# Mutating a nanobody against a ribosomal protein L7Ae family protein

The target is a ribosomal protein L7Ae family protein from Clostridia: MKDNFLQFLALTKGAGKLIEGYNKCEEKIKHGKVFLCILSKSLSENSYKKFKNLCEKKNIKYIYDYDKEELGSILGRKEINVLGVIDSNMSTRLMEIYNANQNNRG

The starting nanobody, numbered sequentially rather than by an antibody scheme: DVQLQASGGGSVQAGGSLRLSCVASQNIENFLGMGWYRQVPGSQRERVALIVRSKAFYAGSVEGRFTISRDNAKNSIYLQMNNLKPEDSAVYYCRALLEGIYWGQGTQVTVSS

All structures and binding effects described here are computed, and none has been measured.

## V52I/Y102R

Q: What does V52I/Y102R, in CDR2 and CDR3, do to the starting design?

A: The mutant is predicted to bind far worse. The binder's Val52 rests against target Glu69 and Glu70, while its Tyr102 only grazes the target. With a larger side chain and a new charge, the nanobody has no reliable placement, and either mutation could be responsible.

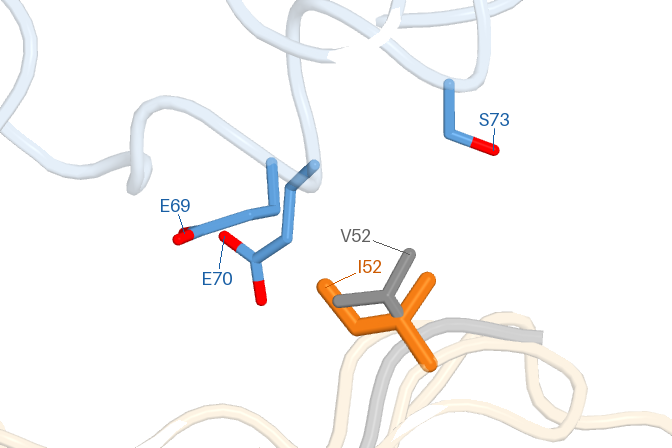
V52I overlaid on the earlier pose, with the old side chain gray, the new one orange, and target Glu69, Glu70 and Ser73 blue. Dashes in these pictures mark polar contacts in a single prediction; the text goes by what most predictions agree on, which may be fewer bonds.

## R53K/E99L

Q: How does the starting design respond to R53K/E99L?

A: Predicted binding is far worse. Arg53 in CDR2 hydrogen-bonds to target Ser73, and Glu99 in CDR3 lies against target Lys2 and Asn4, its backbone bonding to target Phe5 and Asn101. A shorter lysine or a nonpolar leucine might disturb these contacts, but the modelled complex is too uncertain to tell.

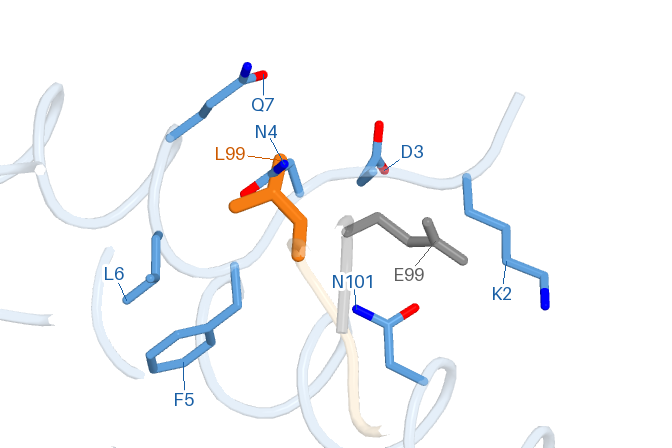
E99L overlaid on the earlier pose, beside target Lys2, Asn4, Phe5 and Asn101.

## L98A/G100A

Q: What happens when L98A/G100A puts two alanines into CDR3?

A: This mutant is predicted to bind better and becomes the best design so far. Ala100 packs against target Asn101, which glycine only brushed, and the binder's Trp103 gains contact with target Arg105. Backbone hydrogen bonds from binder positions 98 and 99 to target Asn4 and Phe5 disappear. The new packing may outweigh that loss, though neither mutation can be credited alone.

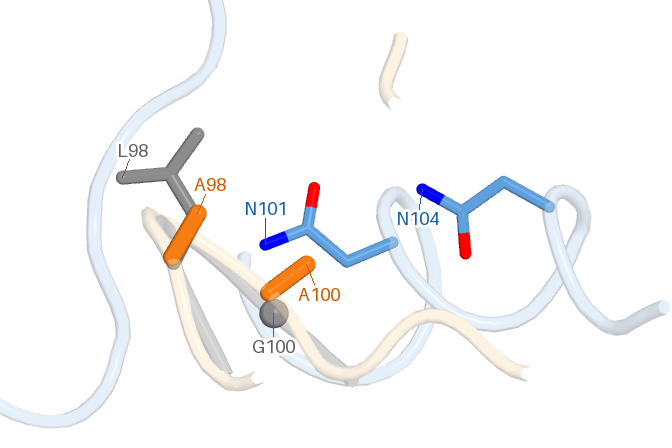
L98A/G100A with target Asn101 and Asn104.

## E99K

Q: With both alanines kept, what does the charge reversal E99K do?

A: It makes predicted binding far worse. The binder's Glu99 sits against target Lys2 and Asn4, and the lysine mutant finds no convincing position. Repulsion from Lys2 is a plausible cause in this arrangement of the loop.

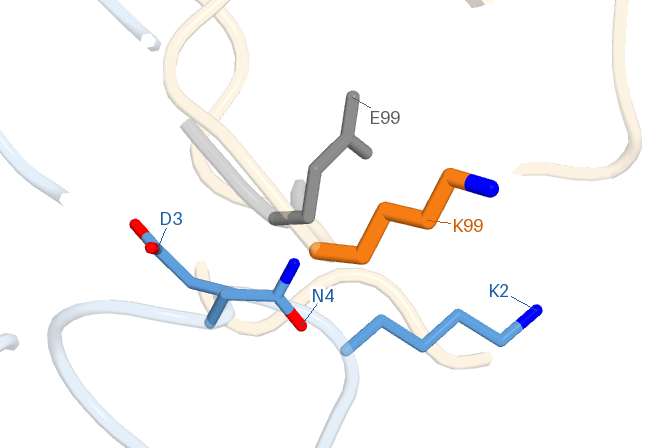
E99K with target Lys2, Asp3 and Asn4.

## L32M/Y102F

Q: How does L32M/Y102F, in CDR1 and CDR3, fare?

A: It is predicted to bind far worse, with no dependable pose. The binder's Leu32 skims target Leu6, Glu70 and Ser73, and its Tyr102 packs against target Asn104. These modest contacts do not explain so large an effect from conservative mutations.

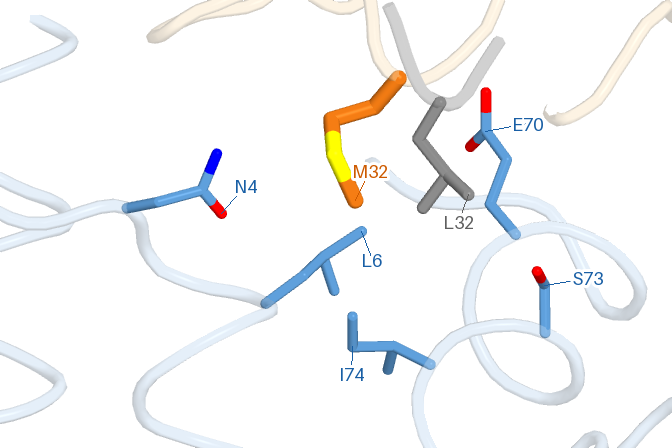
L32M near target Leu6, Glu70 and Ser73.

## G33P/L50A

Q: What comes of G33P/L50A, in CDR1 and CDR2?

A: Far worse binding is predicted. The binder's Leu50 covers target Asp67 and Glu70, and its Gly33 just reaches Glu70. Alanine removes packing surface and proline restricts the backbone, and either might explain why the mutant cannot be placed reliably.

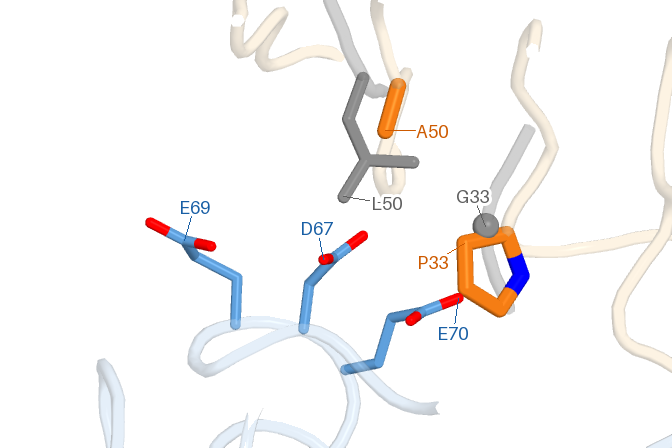
G33P/L50A with target Asp67, Glu69 and Glu70.

## L50Y/A100G

Q: What about L50Y/A100G, which enlarges a CDR2 residue and restores a CDR3 glycine?

A: This pair is also predicted to bind far worse, and its pose is uncertain. Tyrosine may be too bulky where the binder's Leu50 meets target Asp67 and Glu70. Glycine also removes the methyl group of Ala100, the binder residue against target Asn101, so the effects cannot be separated.

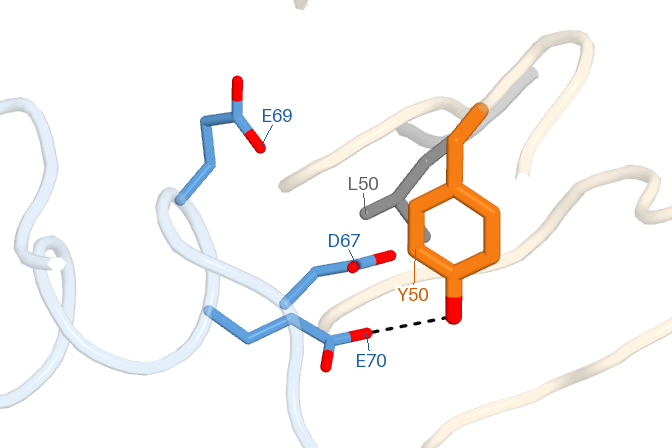
L50Y with target Asp67, Glu69 and Glu70.

## L97R/Y102W

Q: How does CDR3 take L97R/Y102W?

A: The mutant is expected to bind far worse. The binder's Leu97 nestles against target Leu6, Tyr66 and Glu70, a partly hydrophobic patch that may suit arginine poorly despite the nearby acid. Tryptophan adds bulk where its Tyr102 meets target Asn104. No trustworthy pose emerges to distinguish these explanations.

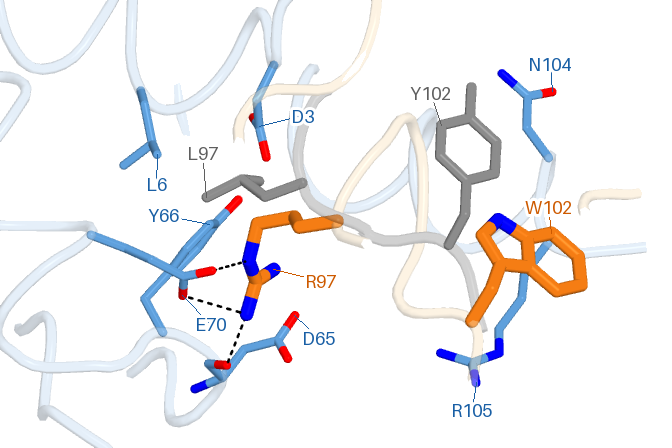
L97R/Y102W with target Leu6, Tyr66, Glu70 and Asn104.

## I101N

Q: What is the effect of I101N alone in CDR3?

A: Predicted binding becomes far worse. The binder's Ile101 lies against target Asp65 and Tyr66, whereas the asparagine mutant has no settled placement. This suggests that the site needs a substantial nonpolar surface against the tyrosine.

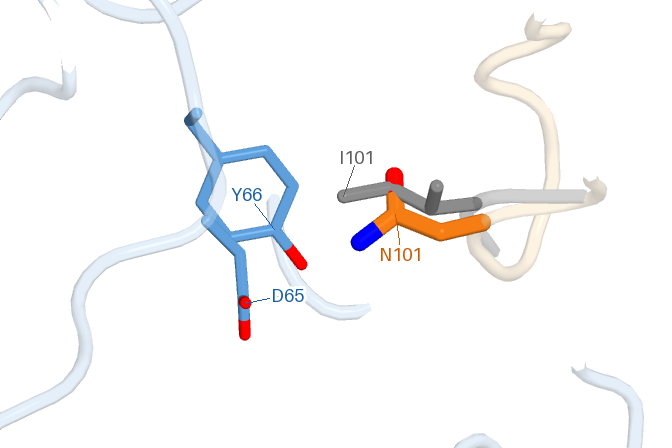
I101N overlaid on the earlier pose, beside target Asp65 and Tyr66.

## G33S/E99N

Q: What does G33S/E99N do in CDR1 and CDR3?

A: It is predicted to bind better, and both mutations are carried forward. Where glycine hardly reached target Glu70, the binder's Ser33 packs against it and forms a hydrogen bond, a natural pairing for a small hydroxyl and a carboxylate. Its Asn99 trades packing against target Lys2 and Asn4 for a backbone hydrogen bond to target Asn101. The binder's Trp103 loses contact with target Arg105.

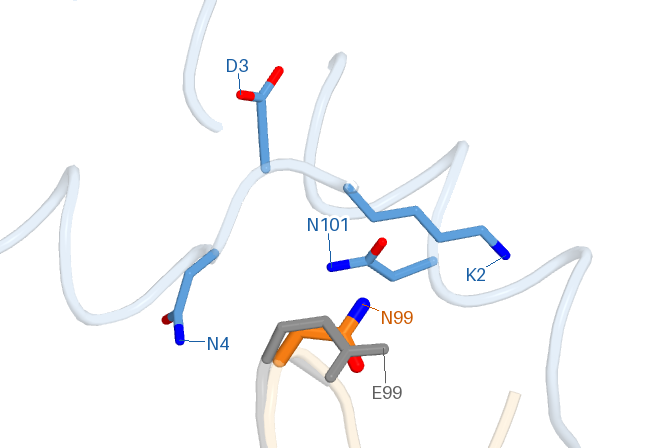
E99N with target Lys2, Asp3, Asn4 and Asn101.

## S33G/R95I

Q: How does S33G/R95I compare with the best design so far?

A: The prediction is far worse binding, without a credible pose. The binder's Ser33 hydrogen-bonds to target Glu70, while Arg95 in CDR3 forms a salt bridge with that glutamate and bonds to the backbone of target Asp65. Neither replacement has a side chain capable of these interactions, which probably accounts for the loss.

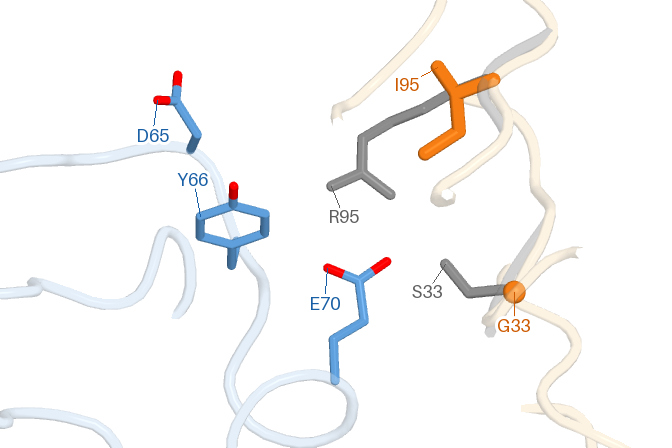
S33G/R95I overlaid on the earlier pose, beside target Asp65, Tyr66 and Glu70.

## N99L

Q: What if N99L makes this CDR3 position hydrophobic?

A: The mutant is predicted to bind worse. Leucine packs against target Asn4, but the backbone hydrogen bond to target Asn101 goes, as does the salt bridge between binder Asp1 and target Lys2. The added packing apparently offers too little in this polar neighbourhood.

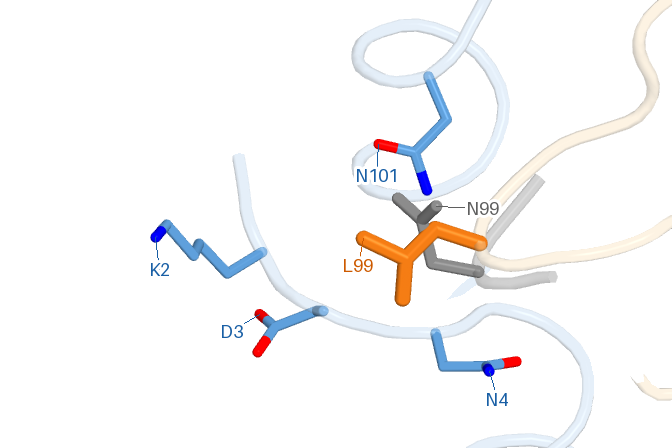
N99L with target Lys2, Asp3, Asn4 and Asn101.

## L32E/F57Y

Q: What follows from L32E/F57Y, in CDR1 and CDR2?

A: Binding is predicted to be far worse. In the best design so far, Leu32 rests on target Glu70 and Phe57 on target Glu69. A new carboxylate would probably be repelled by these acids, although the mutant's placement is uncertain and the tyrosine hydroxyl may contribute.

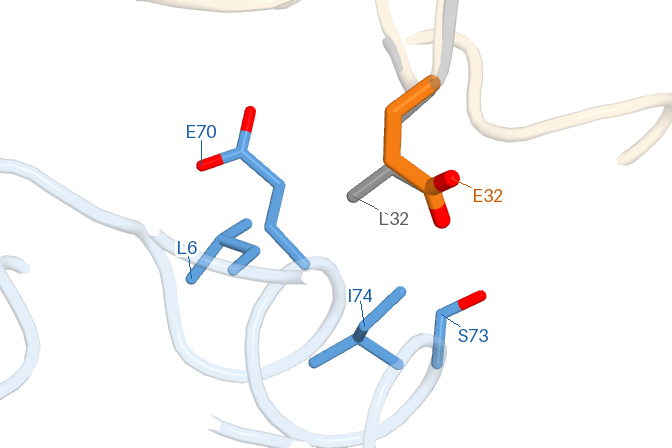
L32E overlaid on the earlier pose, beside target Leu6, Glu70, Ser73 and Ile74.

## S33G

Q: What does S33G do by itself?

A: This single mutation is predicted to make binding far worse. It removes the CDR1 side chain that bonds to and packs against target Glu70, and no reliable pose remains. Serine therefore matters in this background, even though earlier designs with Glu99 dock with glycine here.

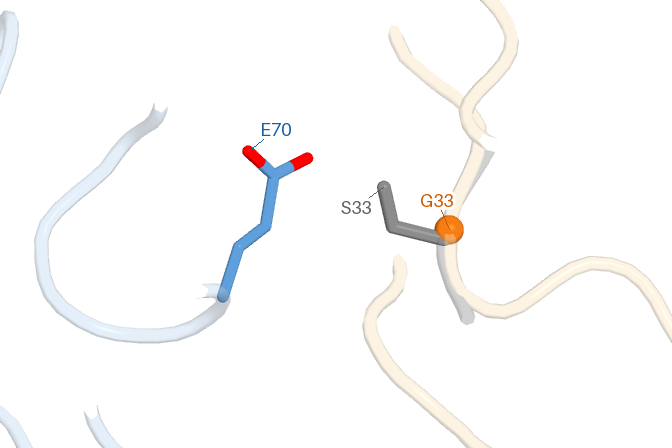
S33G with target Glu70.

## V52Y/F57K

Q: How does CDR2 respond to V52Y/F57K?

A: The mutant is predicted to bind far worse. Its Tyr52 keeps valine's contacts with target Glu69 and Glu70, and its Lys57 replaces phenylalanine's packing against Glu69 with salt bridges to target Asp67 and Glu69. However, the nanobody shifts. Its Tyr37 and Arg53 lose their hydrogen bonds to target Asp67 and Ser73, and its Arg45 approaches the like-charged target Arg105. New salt bridges seem unable to compensate for the disturbed fit.

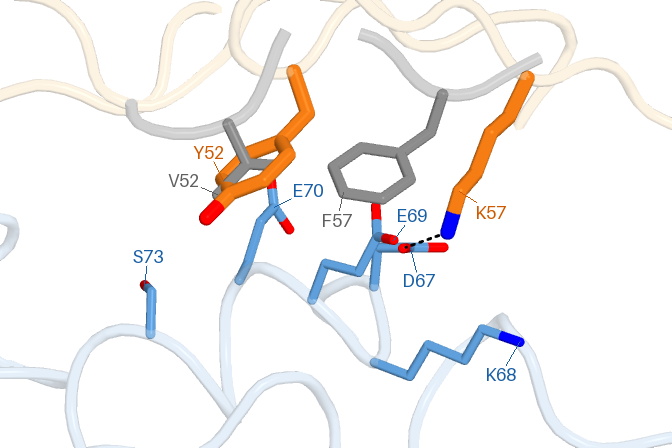
V52Y/F57K with target Asp67, Glu69, Glu70 and Ser73.

## A100G

Q: What does A100G do by itself in CDR3?

A: It is predicted to bind better and becomes the best design so far. Glycine gives up alanine's packing against target Asn101 and only brushes target Asp3 and Arg105. Elsewhere, binder Phe31 meets target Met1, and framework Gln44 packs against and hydrogen-bonds to target Tyr64. Binder Asp1 and Asn99 lose their bonds to target Lys2 and Asn101. Glycine's flexibility may let the interface settle differently in this background.

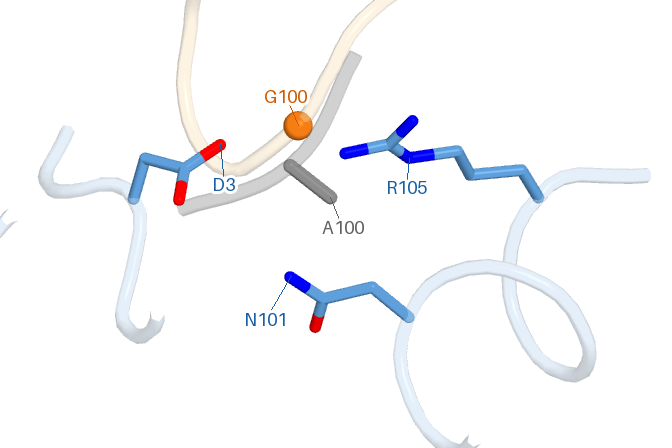
A100G with target Asp3, Asn101 and Arg105.

## N30I/I101N

Q: With Gly100 kept, how does N30I/I101N fare?

A: It is predicted to bind far worse. CDR1 position 30 is peripheral with either residue. The binder's Ile101 packs against target Asp65, Tyr66 and Arg105, but asparagine loses Tyr66 and only skims the others. Binder Phe31 and Gln44 also lose their contacts, despite new polar bonds elsewhere. The earlier result for I101N alone makes it the likelier cause.

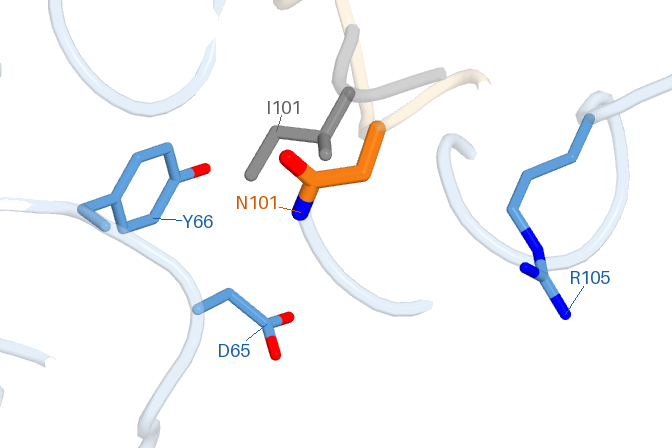
I101N with target Asp65, Tyr66 and Arg105.

## N99K/I101Y

Q: What happens with N99K/I101Y in CDR3?

A: Worse binding is predicted. The binder's Lys99 touches target Met1, as asparagine did. Its Tyr101 keeps contact with target Tyr66 and hydrogen-bonds to target Glu70 and, through its backbone, Arg105. It no longer packs against target Asp65, however, and binder Phe31 and Gln44 disengage. Those losses may outweigh the new bonds, but neither mutation is tested alone.

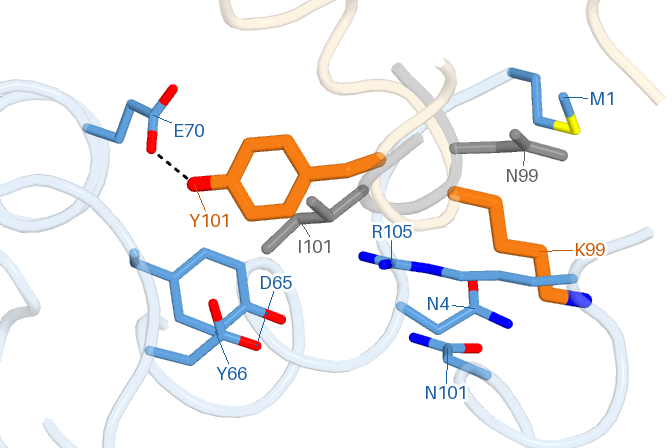
N99K/I101Y with target Met1, Asp65, Tyr66, Glu70 and Arg105.

## S33N/A98W

Q: What does enlarging two small residues with S33N/A98W do?

A: The mutant is predicted to bind far worse and cannot be placed with confidence. Asparagine may not reproduce the fit of binder Ser33 against target Glu70, and tryptophan may crowd the spot where binder Ala98 meets target Met1.

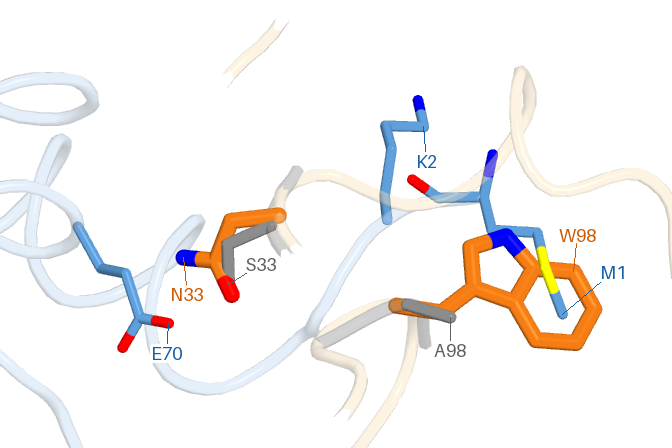
S33N/A98W overlaid on the earlier pose, beside target Met1, Lys2 and Glu70.

## G33S/L98A/E99N

The best design overall carries G33S/L98A/E99N, with position 100 back at glycine. It is predicted to bind far better than the starting design, and its interface is modelled with confidence.

Its sequence is: DVQLQASGGGSVQAGGSLRLSCVASQNIENFLSMGWYRQVPGSQRERVALIVRSKAFYAGSVEGRFTISRDNAKNSIYLQMNNLKPEDSAVYYCRALANGIYWGQGTQVTVSS

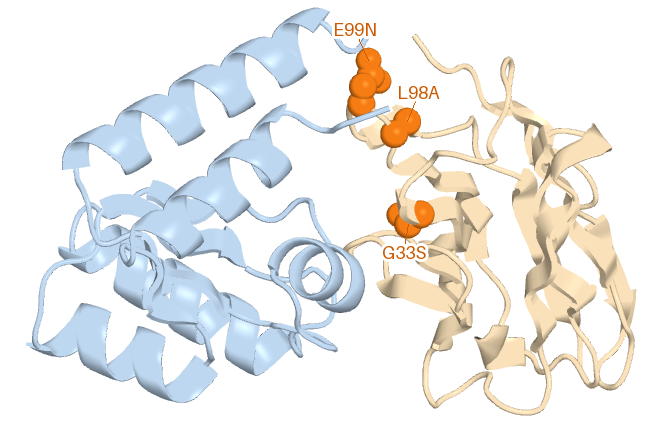
The whole final complex, with the target pale blue, the binder pale orange and the side chains changed by G33S/L98A/E99N as orange spheres.

## What this target wants from a binder

The predictions favor a binder built around the target's acidic stretch from Tyr64 to Glu70. Target Glu70 takes a hydrogen bond from the binder's small Ser33 and a salt bridge from its Arg95, while binder Leu32, Leu50, Val52 and Leu97 pack around it. The binder's Phe57 covers target Glu69, and its framework Tyr37, Gln44 and Arg47 supply polar partners for target Asp67, Tyr64 and Glu69, respectively.

In CDR3, the predictions favor hydrophobic Leu97 and Ile101 against target Tyr66, with compact, uncharged Ala98, Asn99 and Gly100 between them. Single mutations support Ser33, Ile101, asparagine over leucine at 99, and Gly100 in the final background. The other preferences rest on paired mutations or modelled contacts.

They disfavor losing the binder's Ser33 or placing asparagine at 101. Less certainly, they disfavor an acid at binder position 32, a charge at 97, removal of Arg95, and large aromatic residues at 50, 52 or 98. Extra salt bridges and hydrogen bonds do not ensure better predicted binding when existing contacts are lost along the way.